Target, the head-tail adaptor protein from Parvularcula (possibly one domain of it): MIGELRDEIEILRPHRIVDEGGGYSFGYQSLGTVAARAERKRAARDRTFGAEQLRSRKSFLIRSRDDLIFEMRIVERGQTYRITDIQDQDQTGRFALIEGEEIMQ

Starting design, a 91-residue minibinder: SRTVNEVEELNARFGFVLNEAVKGGKIEEAMPELRELLEQLIARLRELREEDERAYREAFATIVRVFRSIMRRYGAGSPELSRLLEEFMRQ

Modelled complex:
Amino acid sequence: MIGELRDEIEILRPHRIVDEGGGYSFGYQSLGTVAARAERKRAARDRTFGAEQLRSRKSFLIRSRDDLIFEMRIVERGQTYRITDIQDQDQTGRFALIEGEEIMQ
Amino acid sequence: SRTVNEVEELNARFGFVLNEAVKGGKIEEAMPELRELLEQLIARLRELREEDERAYREAFATIVRVFRSIMRRYGAGSPELSRLLEEFMRQ
Repeated sequence: MIGELRDEIEILRPHRIVDEGGGYSFGYQSLGTVAARAERKRAARDRTFGAEQLRSRKSFLIRSRDDLIFEMRIVERGQTYRITDIQDQDQTGRFALIEGEEIMQ
Repeated sequence: SRTVNEVEELNARFGFVLNEAVKGGKIEEAMPELRELLEQLIARLRELREEDERAYREAFATIVRVFRSIMRRYGAGSPELSRLLEEFMRQ
């Protein structure tokens, strides 16, 4: 398993940016990079198969960490992904499988 | 599309509020804000549907996948959250 974590991803955590006008926005802070196994996902279950093949979806296998949340972002090979699922890979919790969908900019 | 960006921003804002509530063990205290954000998100999704139905279908499908994952991860500990997300998914 560890020898198969040959990819590198950056994990971004959201944080609130407050302005004095009573509004706020969200920025992202890097939590650093981690080793991962990145695999392209099929889009077979999408509502409009042809329309959704333009959005890259990937899974990222990483060592477990207790700070994972859906609002984080994954950066891999210059592409940014929204997290759409987080699963523990075994009962010991040594690995997590994250599913991500590319954010179109 | 500007509307697509607004949908994504509201979804991110919902997620930020939820994450802070989960970390603090305060999901029930956050429910009024979470509900308000979902109401705003629904309004923007309706606007998006009128502008670009394909973009609407893609955005809605993505949000539903995320909300189902949130329900799997946090729903047993917060029936109110599960009900809120189910109400949204019936839109």

The site lay mostly on the target's strands and loops. Binder helix 1 met the target's Arg16, Tyr24, Phe26, Ile69 and Arg82. Helix 3 covered the target's Phe70 and Thr84 to Ile86, and made polar contacts with its Asp46, Arg55 and Glu101. Nothing was assayed; all structures and effects on binding were model predictions.

Edits always refer to the binder. Each design was compared with the best so far, called the reference, which was initially the starting design.

Design 1 combined G15S, at a glycine that grazed the target's Glu71, with R73H, at an arginine resting on the target's Phe70 and Ile86. The pair likely disfavored complex formation. No reliable pose emerged, though histidine may have lacked the reach to cover that hydrophobic patch.

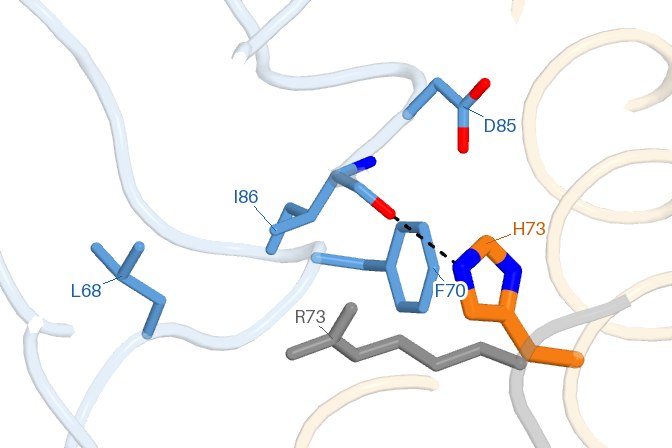
R73H near the target's Phe70, Asp85 and Ile86, with the old side chain gray, the new one orange and target residues blue. Throughout, dashed lines are the polar contacts of just the one model drawn; the text goes by what most predictions agree on, which may be fewer bonds.

Design 2 carried E8W and N19D in helix 1. Binder Glu8 had formed a salt bridge with the target's Arg82, and binder Asn19 had touched its Ile69. Together the edits raised predicted affinity greatly, and this design became the reference. The tryptophan lay against the target's Arg82, while the aspartate kept the Ile69 contact but sat near the like-charged Glu71. An aromatic face suits an arginine, so Trp8 was the plausible source of the gain, although it was not tested alone.

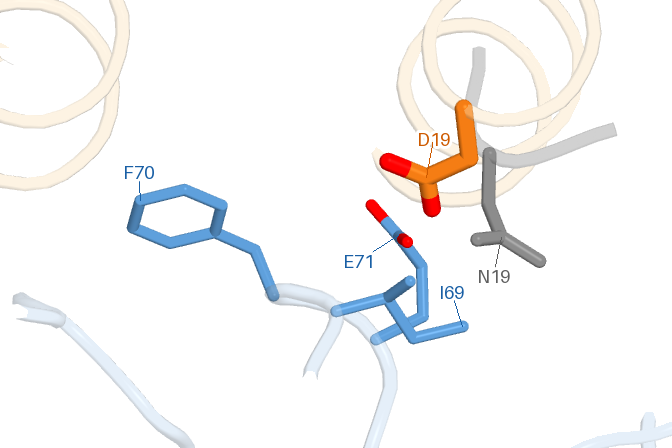
N19D beside the target's Ile69, Phe70 and Glu71.

Design 3 introduced W8D, removing that ring from the target's Arg82, and T62S, at a helix 3 threonine that touched and hydrogen-bonded to the target's Glu101. The computed effect was very unfavorable for binding. Binder Asp8 found no lasting partner, and binder Glu58 lost its salt bridge to the target's Arg55. The serine bonded to the target's Arg55, Arg82 and Glu101, but the extra hydrogen bonds apparently could not replace the lost packing.

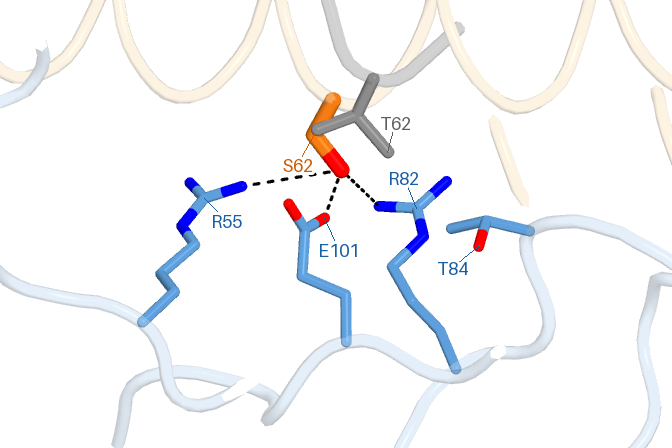
T62S among the target's Arg55, Arg82, Thr84 and Glu101.

Design 4 made W8Y, F16A, E58R and A61R. In the binder, Trp8 had lain on the target's Arg82, Phe16 on its Pro14, Arg16 and Phe26, and Glu58 against its Ala51 and Arg55; Ala61 had no steady partner. Swapped into the reference, these edits severely impaired modelled binding. The complex could not be placed with confidence. Stripping the ring from position 16 and setting a positive charge beside the target's Arg55 were both possible causes.

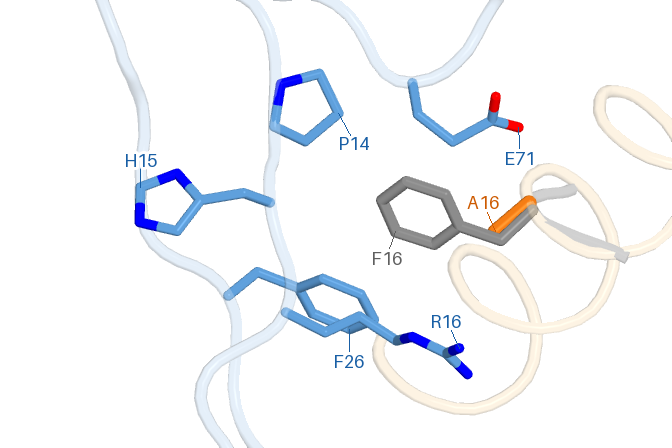
F16A, overlaid on the earlier pose, with the target's Pro14, Arg16 and Phe26.

Design 5 combined F16Y, at the same ring, with T62K, S69T and I70F. Binder Thr62 had bonded to the target's Glu101, binder Ser69 had touched its Phe70 and bonded to Asp85, and binder Ile70 had also met Phe70. The set made predicted binding much weaker. There was no dependable pose, but with every side chain enlarged, crowding was a reasonable guess.

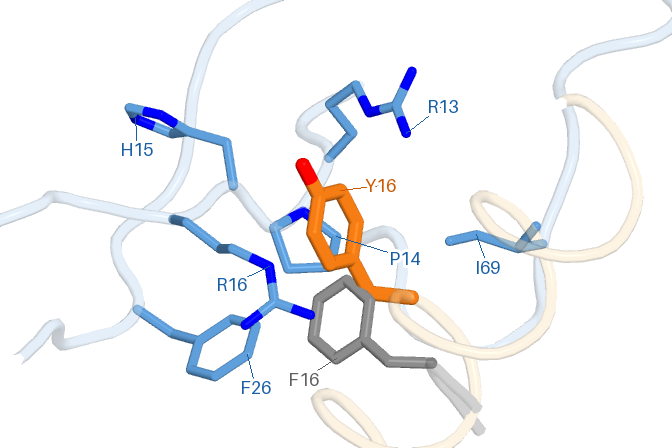
F16Y near the target's Pro14, Arg16 and Phe26.

Design 6 paired D19E, at the aspartate by the target's Ile69 and Glu71, with R72N, at an arginine salt-bridged to the target's Asp85. This variant was expected to lose much of its affinity. Its placement was uncertain. Asparagine could not supply the charge that Asp85 had paired with, and the longer acid may have worsened repulsion from Glu71.

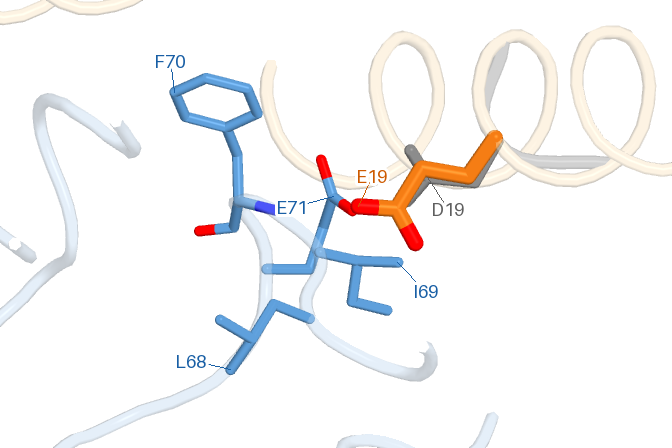
D19E, overlaid on the earlier pose, by the target's Ile69 and Glu71.

Design 7 made A12V and S69I, replacing small binder residues that sat against the target's Phe26 and its Phe70 and Asp85, respectively. These edits likely disfavored complex formation strongly. No convincing pose was found, perhaps because neither position had room for a branched side chain.

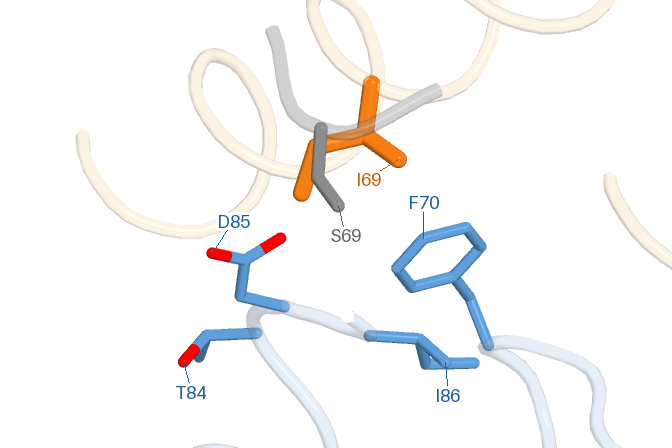
S69I beside the target's Phe70, Thr84 and Asp85.

Design 8 carried F16W, at the ring on the target's Pro14, Arg16 and Phe26, and D19S, at the acid by its Ile69 and Glu71. The pair raised computed affinity and gave the new reference. The tryptophan kept the old contacts and reached the target's His15, while the serine stayed on Ile69 and hydrogen-bonded to Glu71. Binder Arg13 also gained a bond to the backbone of the target's Tyr24. Broader packing and relief of charge repulsion could both have helped.

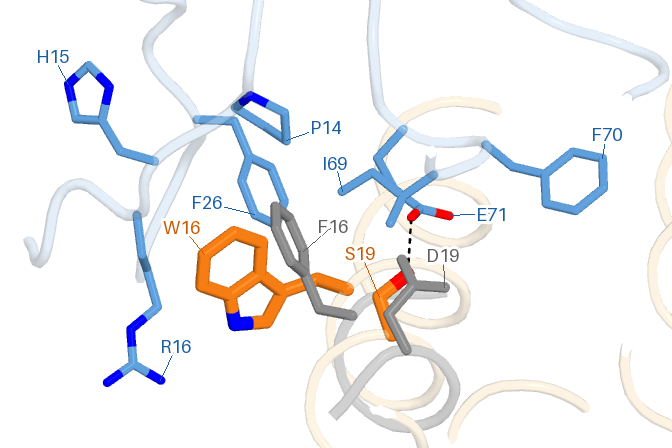
F16W and D19S with the target's Pro14, His15, Arg16, Phe26, Ile69 and Glu71.

Design 9 introduced R13G and T62S, at the binder residues bonded to the target's Tyr24 and Glu101, respectively. The predicted effect on binding was strongly unfavorable. The binder shifted, its Gly13 only brushed the target's Phe26, and its Ser19 let go of Glu71. The new serine bonded to the target's Arg82 and Glu101. Losing the arginine probably unseated helix 1, though T62S had now appeared in two poor designs.

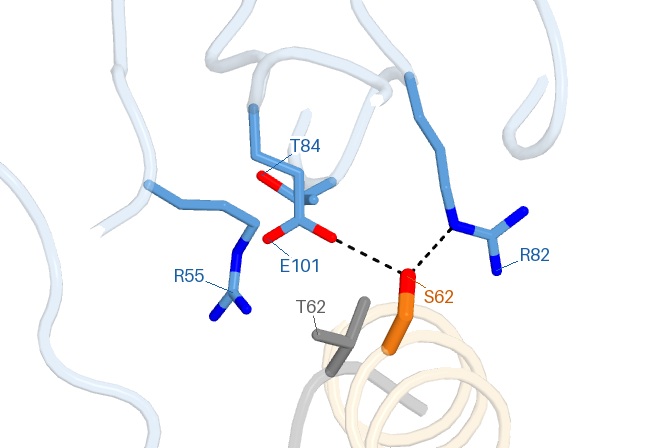
T62S with the target's Arg55, Arg82 and Glu101.

Design 10 reversed charges with R13E and E58K. The original residues had held the target's Tyr24 and Arg55, respectively. Placed in the reference, the edits sharply impaired expected binding. No pose was trustworthy. Glutamate could not donate the hydrogen bond to the Tyr24 backbone, and lysine would presumably have repelled Arg55.

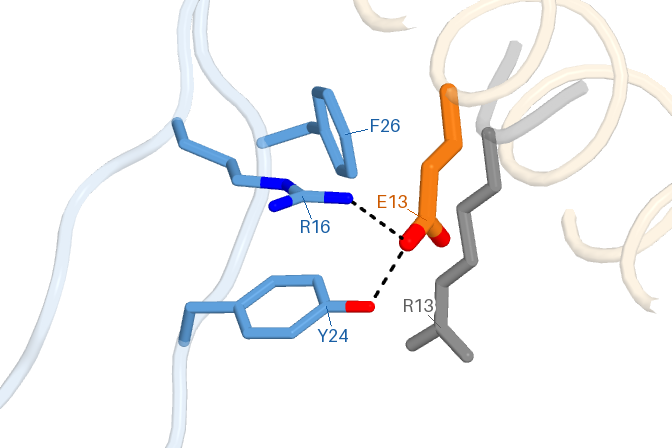
R13E near the target's Arg16, Tyr24 and Phe26.

Design 11 combined E9Q, G15L, A61G and S69G. Binder Glu9 and Ala61 had no steady contacts, Gly15 had skimmed the target's Glu71, and Ser69 had touched its Phe70 and bonded to Asp85. The edits made predicted binding stronger, and all were carried into the reference. The leucine settled on the target's Phe70 and Glu71, while the other new residues made only glancing contacts. Binder Ala12 reached the target's Glu71, binder Arg65 its Thr84, and binder Arg73 bonded to its Ile86 backbone, although the His15 contact and the serine's bond to Glu71 were lost. Leucine may have filled a gap while Gly69 let helix 3 sit closer, consistent with the poor designs that enlarged position 69.

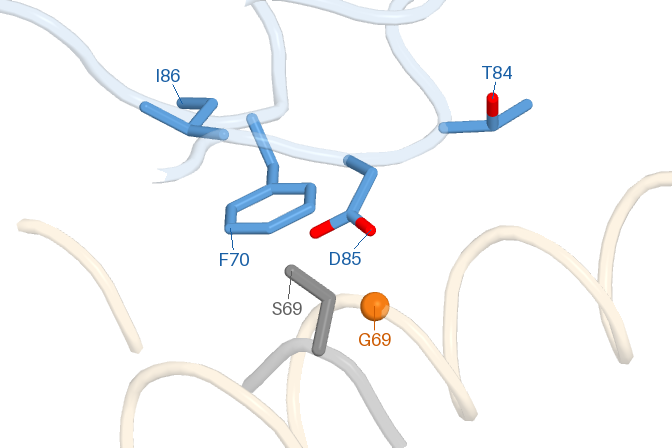
S69G facing the target's Phe70, Thr84 and Asp85.

Design 12 made S19A and R65L. Binder Ser19 had touched the target's Ile69; binder Arg65 had lain on its Thr84 and salt-bridged Glu101, near the like-charged Arg57. The variant lost a great deal of modelled affinity. It had no well-defined pose, but leaving the target's Glu101 without its charged partner was a likely cost.

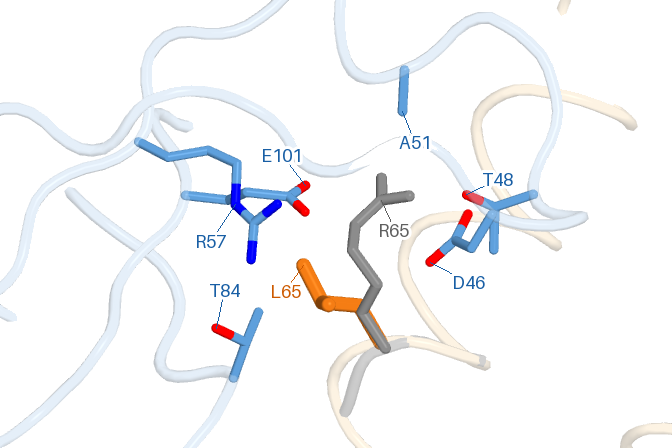
R65L, overlaid on the earlier pose, among the target's Asp46, Arg57, Thr84 and Glu101.

Design 13 paired L15I, at the leucine on the target's Phe70 and Glu71, with E58Q, at the glutamate bridged to its Arg55. This likely left complex formation about the same, and the reference was kept. Isoleucine made the same contacts as leucine, while glutamine only grazed the target's Asp46 and Arg55. The salt bridge therefore seemed dispensable.

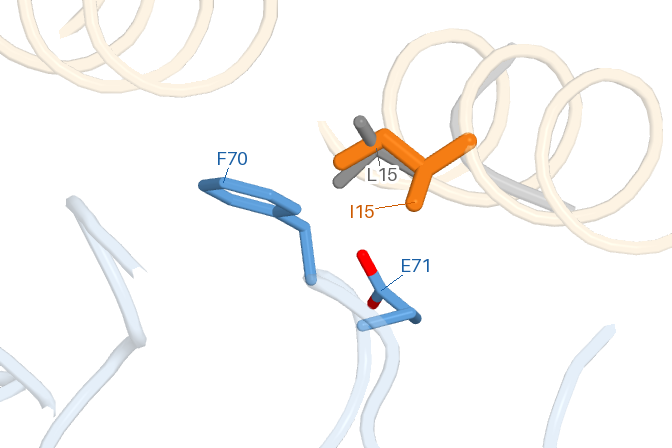
L15I against the target's Phe70 and Glu71.

Design 14 carried A12N and V17I. Binder Ala12 had sat against the target's Phe26 and Glu71, and binder Val17 had just reached its Tyr24. The edits lowered predicted affinity steeply. The pose was unresolved, and tight space at position 12 was again a suspect.

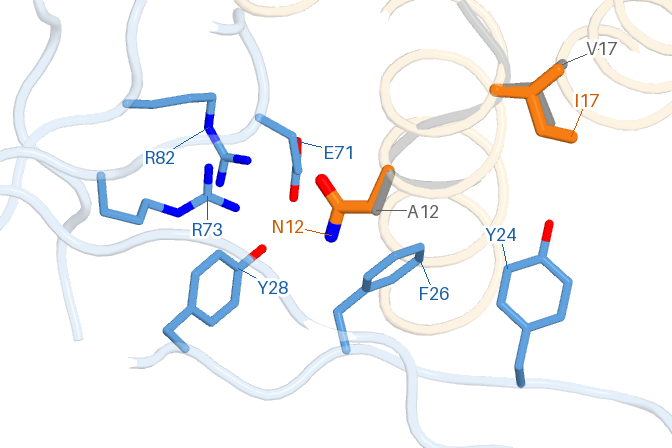
A12N and V17I, overlaid on the earlier pose, near the target's Tyr24, Phe26 and Glu71.

Design 15 introduced A12E, R65W, R72N and Y74M. These replaced the alanine by the target's Phe26 and Glu71, the arginines paired with its Glu101 and Asp85, and a tyrosine on its Phe70. The computed effect was highly unfavorable for binding. No credible pose remained. Removing those positive charges while adding an acid near Glu71 probably suited the target's carboxylates poorly.

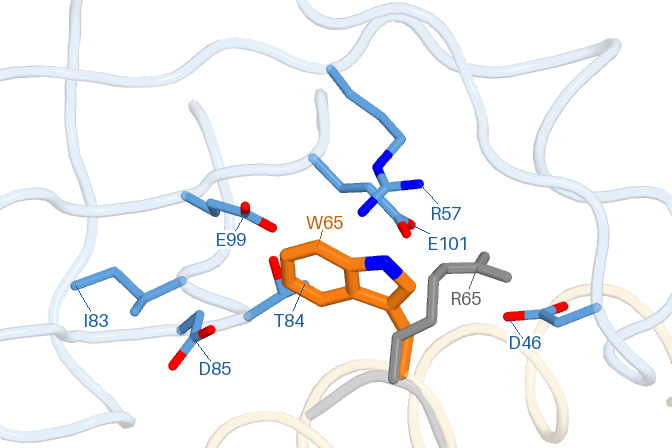
R65W, overlaid on the earlier pose, with the target's Arg57, Thr84 and Glu101.

Design 16 combined R13K, L15E, R68Q and R72E. Binder Arg13 had held the target's Tyr24, Leu15 had covered its Phe70 and Glu71, and Arg68 and Arg72 had bridged to its Asp46 and Asp85. In the reference, these edits badly impaired predicted binding. The binder moved: its Lys13 lay on the target's Phe26, and its Glu15 bonded to the target's Tyr28 and Arg73. Binder Gln68 and Glu72 had no stable partners, and Trp8 left the target's Arg82. The new polar contacts apparently did not repay the lost anchors.

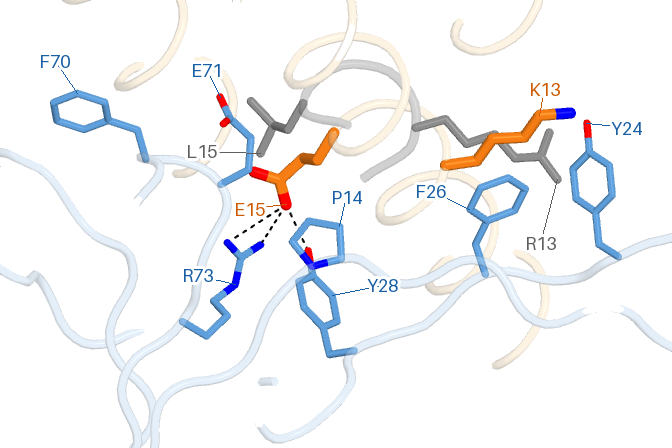
L15E and R13K with the target's Tyr24, Phe26, Tyr28, Glu71 and Arg73.

Design 17 made A12L and E58F, at the alanine against the target's Phe26 and Glu71 and the glutamate paired with its Arg55. They made expected binding far weaker. No pose could be relied on. Since glutamine had been tolerated at position 58, added bulk at either position seemed a better explanation than the missing salt bridge.

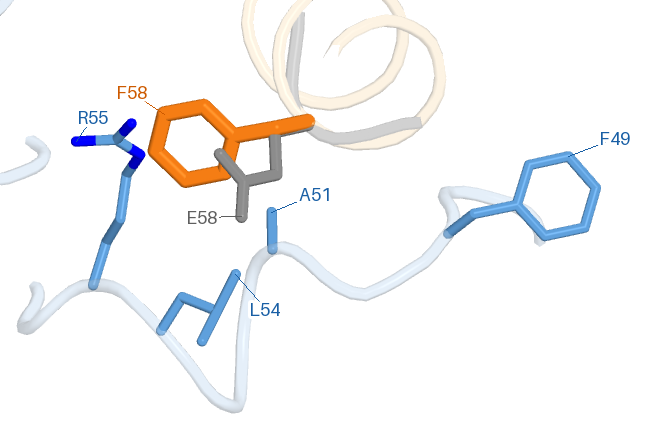
E58F, overlaid on the earlier pose, near the target's Phe49, Ala51 and Arg55.

Design 18 carried A12S, R57K, R65K and R73F. Binder Ala12 had touched the target's Phe26 and Glu71, Arg57 its Phe49, Arg65 its Thr84 and Glu101, and Arg73 its Phe70 and Ile86. The variant lost substantial predicted affinity. In a shifted pose, the serine bonded to the target's Glu71, Lys65 kept the salt bridge and Phe73 kept the packing. However, Lys57 left the target's Phe49, and the bonds to its Tyr24 and Ile86 backbones disappeared. Those losses may have mattered, but no single edit could be blamed.

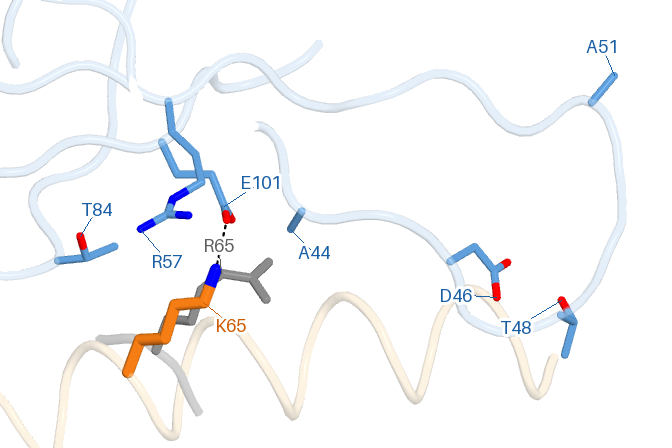
R65K among the target's Asp46, Arg57, Thr84 and Glu101.

The best overall was design 11, which had a confidently modelled interface and was predicted to bind far better than the start. It differed by E8W, E9Q, G15L, F16W, N19S, A61G and S69G.

Final sequence: SRTVNEVWQLNARFLWVLSEAVKGGKIEEAMPELRELLEQLIARLRELREEDERAYREAFGTIVRVFRGIMRRYGAGSPELSRLLEEFMRQ

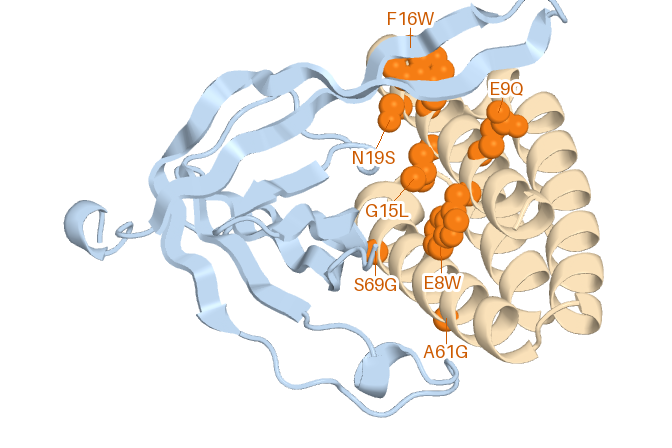
The whole final complex, with the target pale blue, the binder pale orange and side chains that differ from the start as orange spheres.

Because edits always came in groups, the preferences at single positions remained inferences. On binder helix 1, the predictions favored tryptophan at 8 against the target's Arg82 and at 16 over its Pro14, Arg16 and Phe26. They also favored Arg13 on the target's Tyr24, leucine or isoleucine at 15 on its Phe70 and Glu71, and a small polar residue at 19 by its Ile69.

On helix 3, they favored arginines at 65, 68 and 72 facing the target's Glu101, Asp46 and Asp85, with Thr62 also bonded to Glu101. Binder Ile70, Arg73 and Tyr74 covered the target's Phe70, and Arg73 bonded to its Ile86 backbone. Binder position 58 accepted glutamate or glutamine.

The predictions argued against anything larger than alanine at binder position 12, bulk at 69, a positive charge at 58, and trading away the tryptophans or interface arginines, even for new hydrogen bonds.